Researcher: A phenylalanine on one strand of the target sits among greasy neighbors, with polar and charged residues nearby. The protein is a HypC/HybG/HupF family hydrogenase formation chaperone, and the binder is a nanobody, numbered sequentially along its chain.

Target: MCLAIPGKIVKIEGKTAEIDYSGEKRTANTSLIEVNKGDYVIVNAGFIMEKLNKEQAEQAIKEWENAGREDERNR

Starting nanobody: DVQLVESGGGLVNPGGSLRLSCAASGRTSGTYIDGWFRQAPGKEREFVVAIDDAGGTMDAVSLEGRFTISRDNAKNTVYLQINSLRPEDTAVYYCASIPVDPDDPDDYEPHEVYWGQGTLVTVSS

Folding the sequences together gives this model.
Amino acid sequence: MCLAIPGKIVKIEGKTAEIDYSGEKRTANTSLIEVNKGDYVIVNAGFIMEKLNKEQAEQAIKEWENAGREDERNR
Amino acid sequence: DVQLVESGGGLVNPGGSLRLSCAASGRTSGTYIDGWFRQAPGKEREFVVAIDDAGGTMDAVSLEGRFTISRDNAKNTVYLQINSLRPEDTAVYYCASIPVDPDDPDDYEPHEVYWGQGTLVTVSS
Repeated sequence: MCLAIPGKIVKIEGKTAEIDYSGEKRTANTSLIEVNKGDYVIVNAGFIMEKLNKEQAEQAIKEWENAGREDERNR
Repeated sequence: DVQLVESGGGLVNPGGSLRLSCAASGRTSGTYIDGWFRQAPGKEREFVVAIDDAGGTMDAVSLEGRFTISRDNAKNTVYLQINSLRPEDTAVYYCASIPVDPDDPDDYEPHEVYWGQGTLVTVSS
């Protein structure tokens, strides 16, 4: 299952953006919606699809991290 | 040579439902994500829902579940079902057809995204 995990835009170059996922960086296409450096976004198939506000993004990241920790405890 | 034509917009009462259509023509065979976006007056365009070539769907996190996408491949037509309409759903709704490279799932290189003209949905207040 692919969770839609938010990343944070750290750089925009033309029609592409670099997105940080807790230290891992990926590049995505910016053609679908307007985005700015510092925005939290969801990417699908190489495209930025949705922009989240900071609170939504932070809550989603925390829930993802907590799910990972619970999986480790249940091993 | 790709054309997308939306239809089905109009004036609706709060709590009602509406089905929008997006008929595609001129698409070459290939892999596409089809999606719906909307733009309310004075706001930026925002994602609503998308469907991939295998029929998997992706809903906007911000909109919580009143929007359903479906596709009829024989008709090259994508649908948006909007339920429990609210005044804040008033917007121009656009369909988009996004070519993707199935051999490179991280492909972010610019290539043309196809957009419809938009269809206006007005929810009375």

Modeller: Every structure and outcome here is computed, and no affinity is measured. That phenylalanine is the target's F47. The nanobody's CDR3 covers it and the target's L32, while the framework lies against the target's L32, I33, M49 and E50.

Researcher: The first step makes two CDR3 edits, I to M at position 98 and Y to P at position 108. I98 rests on the target's L32 and F47. Y108 lies along the target's T16, T27, A28 and N29, with a backbone hydrogen bond to N29. What happens?

Modeller: The modelled interaction gets stronger, and this becomes the working design. M98 keeps both partners and adds the target's M49, while P108 retains T27, A28 and the hydrogen bond. Methionine's reach may fill the hydrophobic patch better, and proline may steady the loop, but their effects cannot be separated.

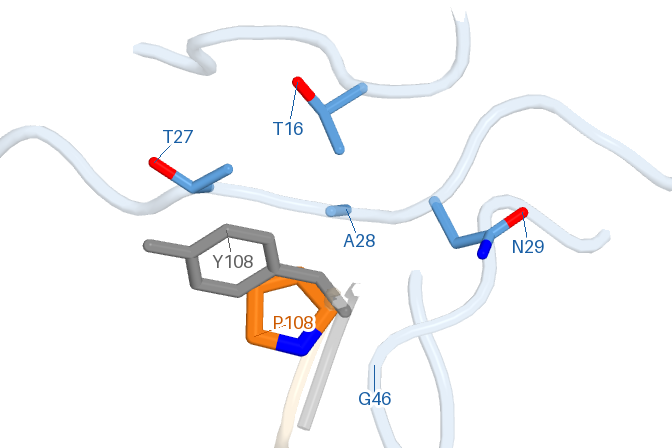
Y to P at position 108 beside the target's T16, T27, A28, N29 and G46, with the old side chain gray, the new one orange and target residues blue. The close-ups each come from a single predicted structure, whose polar contacts are dashed; the text counts only contacts that most of the models share.

Researcher: What about T to F at position 57, in CDR2, with V to K at position 113, in CDR3? T57 has no stable partner, and V113 sits against the target's L32 and F47.

Modeller: The pair underperforms badly in silico. F57 finds no partner either, K113 trades the target's F47 for S31, and M98 loses the target's M49. A long, charged side chain probably suits this greasy spot poorly.

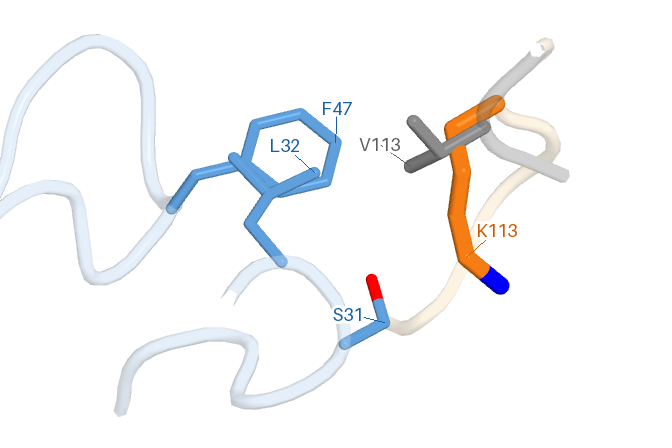
V to K at position 113, with the target's S31, L32 and F47.

Researcher: Take V to F at position 113, with D to N at position 106, where the CDR3 aspartate only grazes the target's R26, A45 and G46.

Modeller: That is inferior by the score. N106 just brushes the target's G46, and F113 lies on S31 and L32, away from F47. Being hydrophobic may not be enough if the ring is too large.

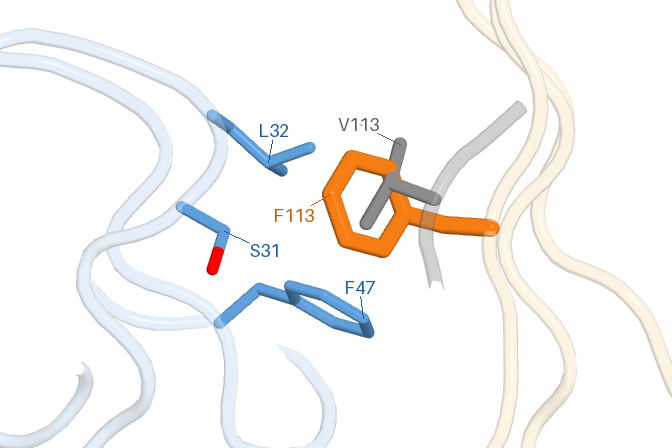
V to F at position 113, with the target's S31, L32 and F47.

Researcher: And D to S at position 106 with V to Y at position 113, replacing those same contacts?

Modeller: The modelled interaction gets much weaker. S106 skims the target's T27 and G46, and Y113 also settles on S31 and L32. The binder's E109 loses its backbone hydrogen bond to the target's N29, as in the previous step, so bulk may be displacing the loop.

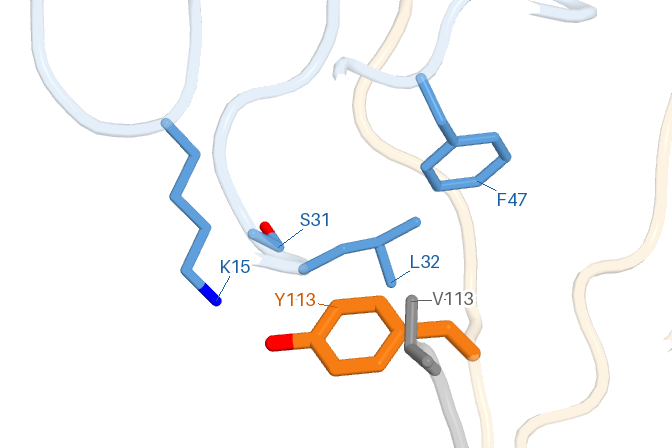
V to Y at position 113, with the target's K15, S31, L32 and F47.

Researcher: Next is V to W at position 113, with P to W at position 105, a CDR3 proline at the fringe of the target's A45 and G46.

Modeller: This is computed to be highly unfavorable. The binder has no reliable placement, so there are no new contacts to interpret. Crowding is plausible, from either tryptophan.

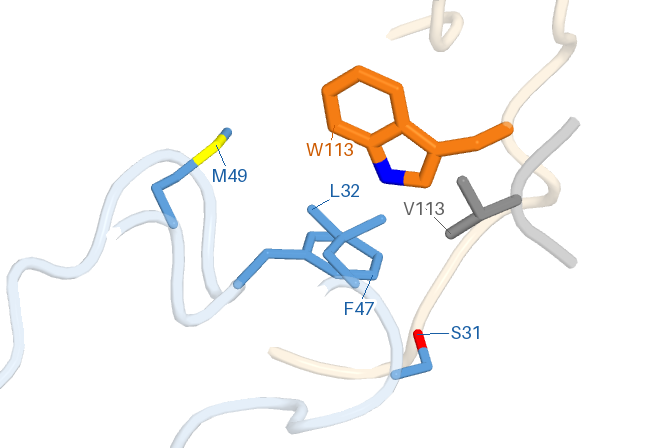
V to W at position 113, with the target's S31, L32, F47 and M49.

Researcher: How about D to I at position 59, in CDR2, and D to G at position 106? D59 hardly reaches the target's E50, and D106 has only its glancing contacts.

Modeller: The score is essentially unchanged, so the working design stays. I59 has no lasting contact, G106 remains near the target's A45 and G46, and the binder's H111 leaves the target's F47. Neither aspartate seems essential.

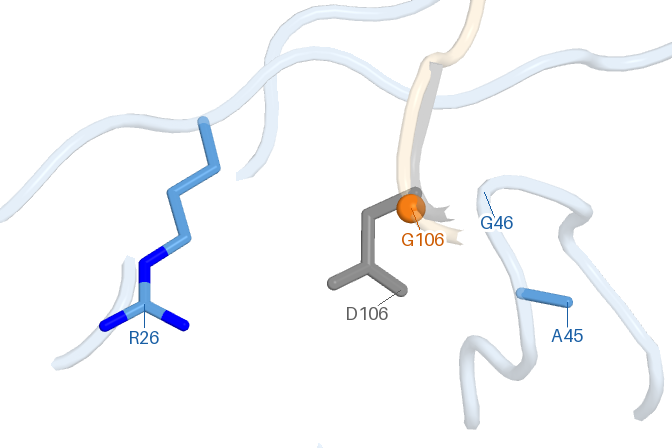
D to G at position 106, with the target's R26, A45 and G46.

Researcher: Suppose V to F at position 113 comes with P to D at position 108. The proline lies on the target's T27 and A28 and bonds through its backbone to N29.

Modeller: It underperforms in silico. D108 keeps the packing and hydrogen-bonds to the target's T27, but lacks the N29 bond. F113 again misses the target's F47. Position 113 is the recurring suspect, though it is never edited alone.

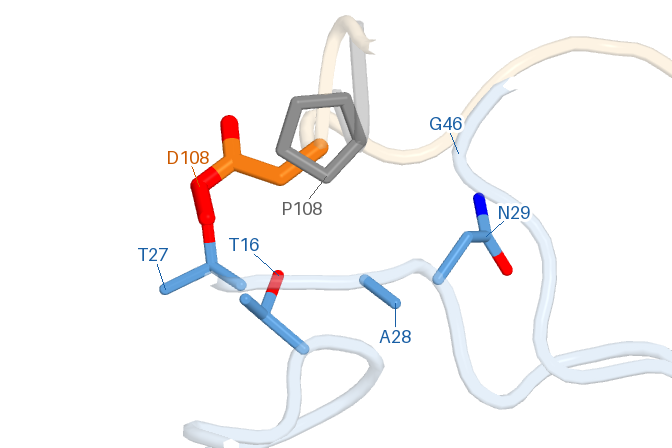
P to D at position 108, with the target's T16, T27, A28, N29 and G46.

Researcher: Now T to I at position 57, still without a partner, and P to N at position 110, where CDR3 leans on the target's K15.

Modeller: The modelled interaction holds about level, and neither edit is kept. Neither new residue has a steady contact, though the binder's P108 picks up the target's T16 and N29. The K15 contact looks dispensable.

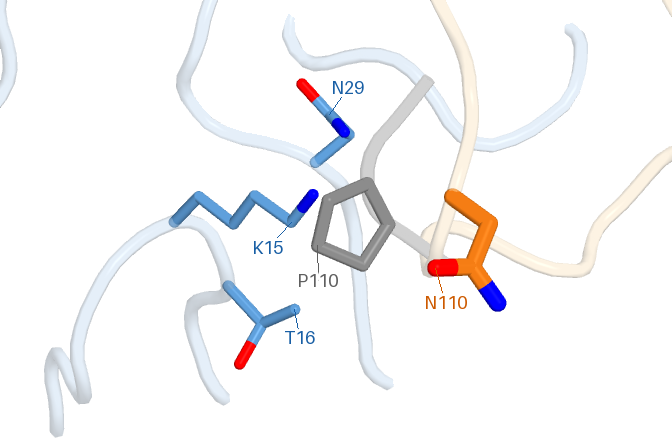
P to N at position 110, with the target's K15, T16 and N29.

Researcher: What of M to W at position 58 with D to I at position 106? M58, in CDR2, rests on the target's N44 and M49, while D106 is peripheral.

Modeller: The result is computed to be unfavorable. W58 keeps only the target's N44, and I106 barely meets T27. A rigid ring may fit here less well than a flexible chain, although the isoleucine could share the blame.

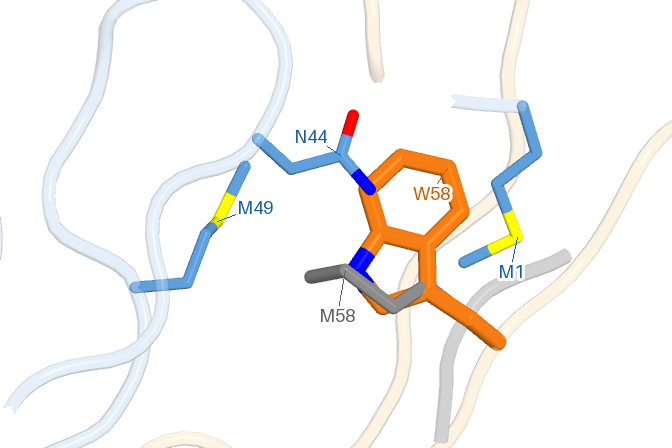
M to W at position 58, with the target's M1, N44 and M49.

Researcher: Consider I to L at position 33, in CDR1, and D to G at position 59. The binder's I33 lightly touches the target's N44, A45 and M49, and D59 grazes E50.

Modeller: It roughly ties with the working design, which stands. L33 packs against the target's M49, and G59 stays marginal. One aliphatic side chain apparently serves about as well as the other.

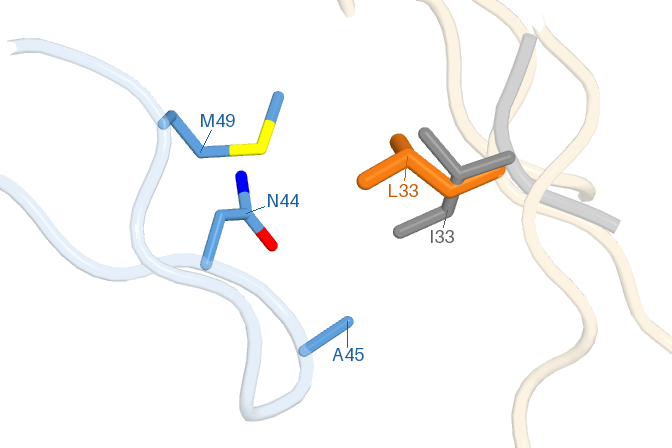
I to L at position 33, with the target's N44, A45 and M49.

Researcher: And I to R at position 33 with D to I at position 106, both replacing light contacts?

Modeller: The modelled interaction gets weaker. R33 hydrogen-bonds to the target's N44 and I106 skims G46, but the framework's S62 loses a hydrogen bond to the target's E50. The new bond may not repay the cost of confining a charge, though I106 appears in both this setback and the one with W58.

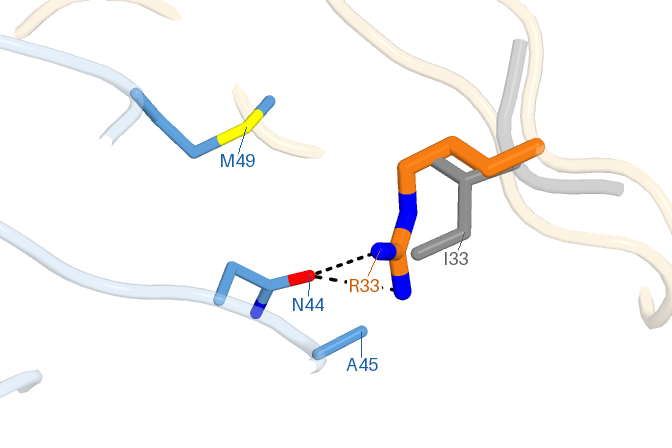
I to R at position 33, with the target's N44, A45 and M49.

Researcher: Then M to S at position 98, with V to F at position 113. Both old residues touch the target's L32 and F47, and M98 also reaches M49.

Modeller: That is far inferior by the score. S98 barely reaches the target's F47. F113 keeps L32 and F47 this time, perhaps using the vacated room. The drop exceeds those of the other F113 pairs, suggesting that hydrophobic filling at position 98 matters.

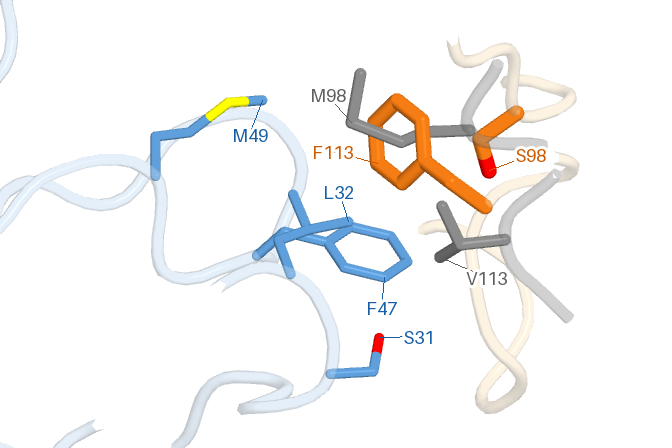
V to F at position 113 and M to S at position 98, with the target's S31, L32, F47 and M49.

Researcher: What about D to S at position 106 and D to L at position 107? Both CDR3 aspartates hover at the edge of the target's A45 and G46.

Modeller: There is little difference in silico, and neither carries forward. S106 forms a backbone hydrogen bond with the target's G46, and L107 brushes A45. The binder's P108 exchanges the target's T27 and A28 for G46, so gains and losses may cancel. Tolerance of S106 here points toward Y113 in the earlier large drop.

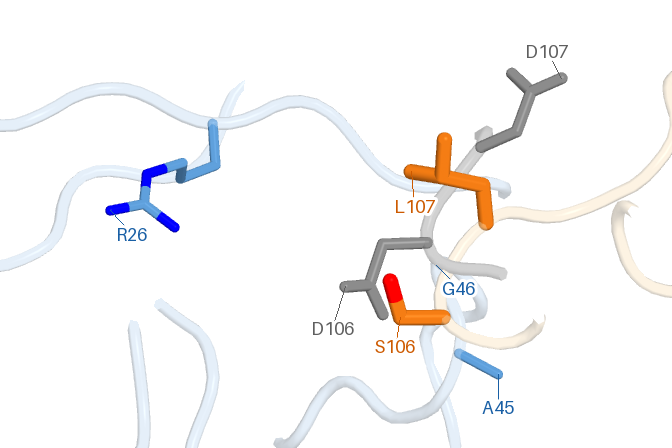
D to S at position 106 and D to L at position 107, with the target's R26, A45 and G46.

Researcher: Take V to P at position 100, where CDR3 presses on the target's A45, with D to G at the lightly engaged position 107.

Modeller: The score hardly moves, so the working design remains. P100 loosens from the target's A45, and G107 has no stable partner. The binder's P99 and P102 gain the target's F47 and G46 respectively, while P108 loses T27 and A28. The loop seems to rearrange without net benefit.

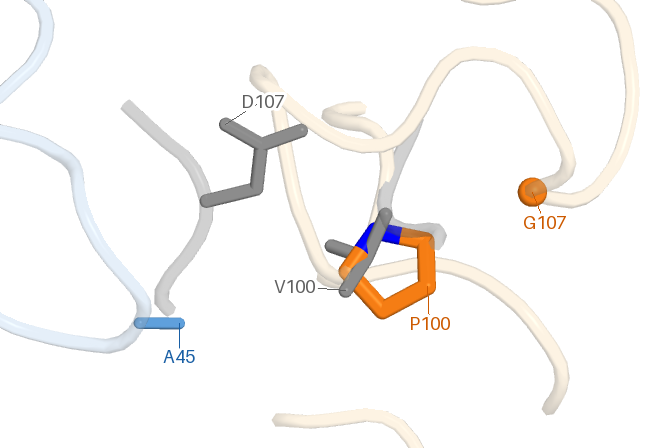
V to P at position 100 and D to G at position 107, with the target's A45.

Researcher: Next, M to R at position 58, giving up methionine's packing on the target's N44 and M49, and P to W at position 99, in CDR3, which skims the target's F47.

Modeller: This outperforms the working design in silico and replaces it. R58 lies on the target's M1 and I42, hydrogen-bonds to N44 and forms a salt bridge with E50. W99 still only skims F47. Arginine's long stem and charged tip plausibly suit this mixed surface, though the tryptophan may help by shaping CDR3.

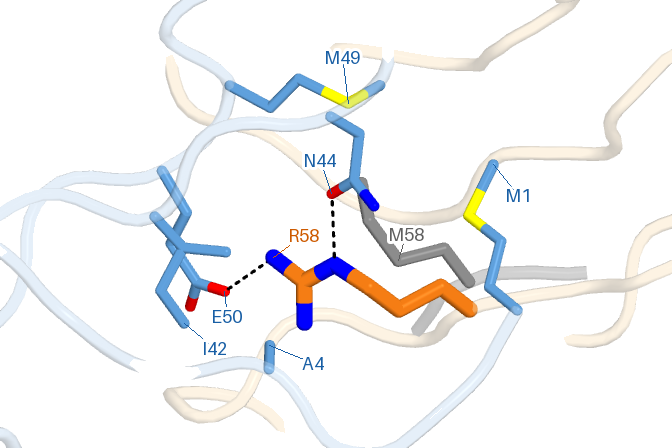
M to R at position 58, with the target's M1, A4, I42, N44, M49 and E50.

Researcher: How about E to A at position 109 and E to D at position 112, both in CDR3? E109 now rests on the target's T16 and bonds through its backbone to K15, while E112 has a salt bridge with K15.

Modeller: The modelled interaction is about the same, and both edits are dropped. A109 grazes the target's T16 and N29, and D112 grazes F47. The lost K15 bonds seem to be worth little, perhaps because water competes for them.

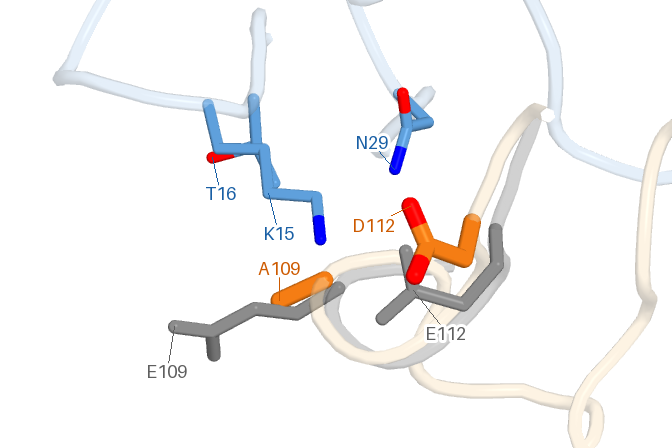
E to A at position 109 and E to D at position 112, with the target's K15, T16 and N29.

Researcher: And V to I at position 100 with H to F at position 111? V100 now barely meets the target's A45 and F47. H111, in CDR3, rests on F47 and makes backbone hydrogen bonds to the target's K15 and N29.

Modeller: The pair is computed to be unfavorable. I100 packs against the target's F47, and F111 against N29, G46 and F47. However, position 111 loses its hydrogen bonds, and the binder's P108 loses the target's T27, A28 and its N29 bond. Extra packing may come at the expense of the loop's seating.

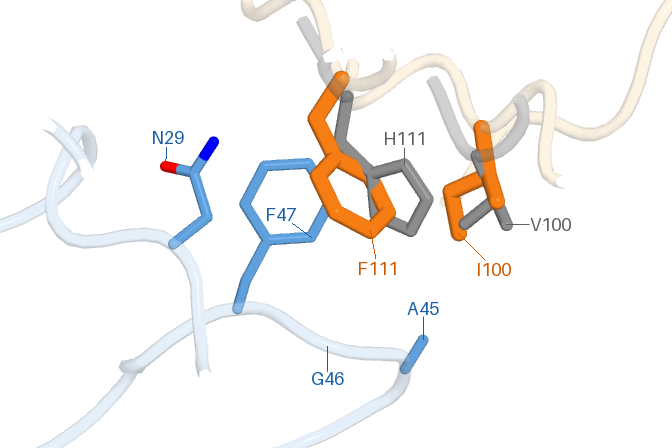
H to F at position 111 and V to I at position 100, with the target's N29, A45, G46 and F47.

Researcher: Consider T to S at position 57 and E to S at position 109. T57 now brushes the target's M1, and E109 holds K15 and T16.

Modeller: It is superior by the score and becomes the working design. Both serines touch only lightly, S57 at the target's M1 and S109 at T16 and N29. Elsewhere, the binder's I33 and A50 gain the target's M1, and R58 gains L3, while V113 leaves F47 and H111 loses its N29 bond. The binder may settle closer to the target's N-terminus, but the serines' own contacts do not explain the gain.

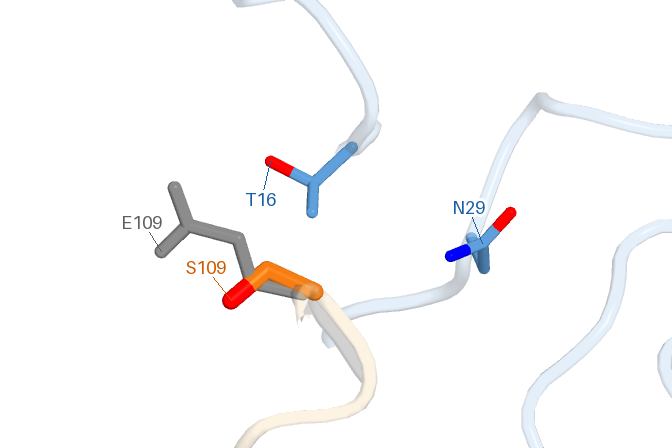
E to S at position 109, with the target's T16 and N29.

Researcher: What about S to T at position 57 and P to Y at position 108, restoring both starting residues? S57 grazes the target's M1. P108 covers the target's T27, A28, N29 and G46, with its backbone bond to N29.

Modeller: The modelled interaction gets weaker, so both edits are discarded. T57 and Y108 keep the same partners, but the binder's I33 loses the target's M1. That loss or a more flexible loop could be responsible, and the contacts cannot settle which.

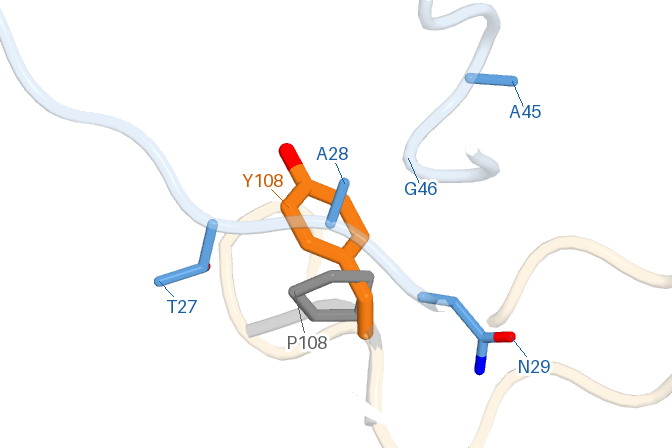
P to Y at position 108, with the target's T27, A28, N29, A45 and G46.

Researcher: Which design comes out best overall?

Modeller: The working design carrying S57, R58, M98, W99, P108 and S109. It far outperforms the start in silico, with a confidently predicted interface.

Final nanobody: DVQLVESGGGLVNPGGSLRLSCAASGRTSGTYIDGWFRQAPGKEREFVVAIDDAGGSRDAVSLEGRFTISRDNAKNTVYLQINSLRPEDTAVYYCASMWVDPDDPDDPSPHEVYWGQGTLVTVSS

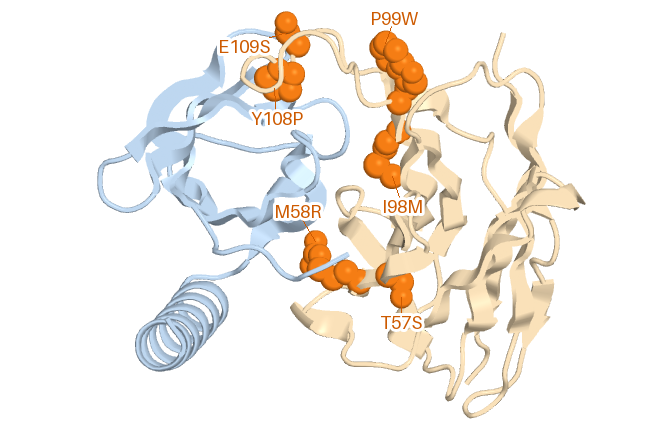
The whole final complex, with the target pale blue, the binder pale orange and side chains that differ from the start as orange spheres.

Researcher: So what does this target want from a binder?

Modeller: The predictions favor well-fitted hydrophobic cover for the target's L32, F47 and M49. The binder supplies a flexible methionine at position 98 and a compact valine at 113, supported by its framework F37, F47 and W115. They also favor arginine at binder position 58, reaching the target's N44 and E50, and an aliphatic residue at 33, with CDR2 close against the target's M1. Along the target's T27 to N29, they favor proline at binder position 108 with its backbone hydrogen bond intact, and histidine at 111. Small serines accompany a gain at binder positions 57 and 109, while 59, 107 and 110 look tolerant.

The combinations to avoid, by these predictions, include lysine or an aromatic ring at binder position 113, serine at 98, tryptophan at 58, arginine at 33 and isoleucine at 106. Since every edit comes paired with another, each preference remains an inference.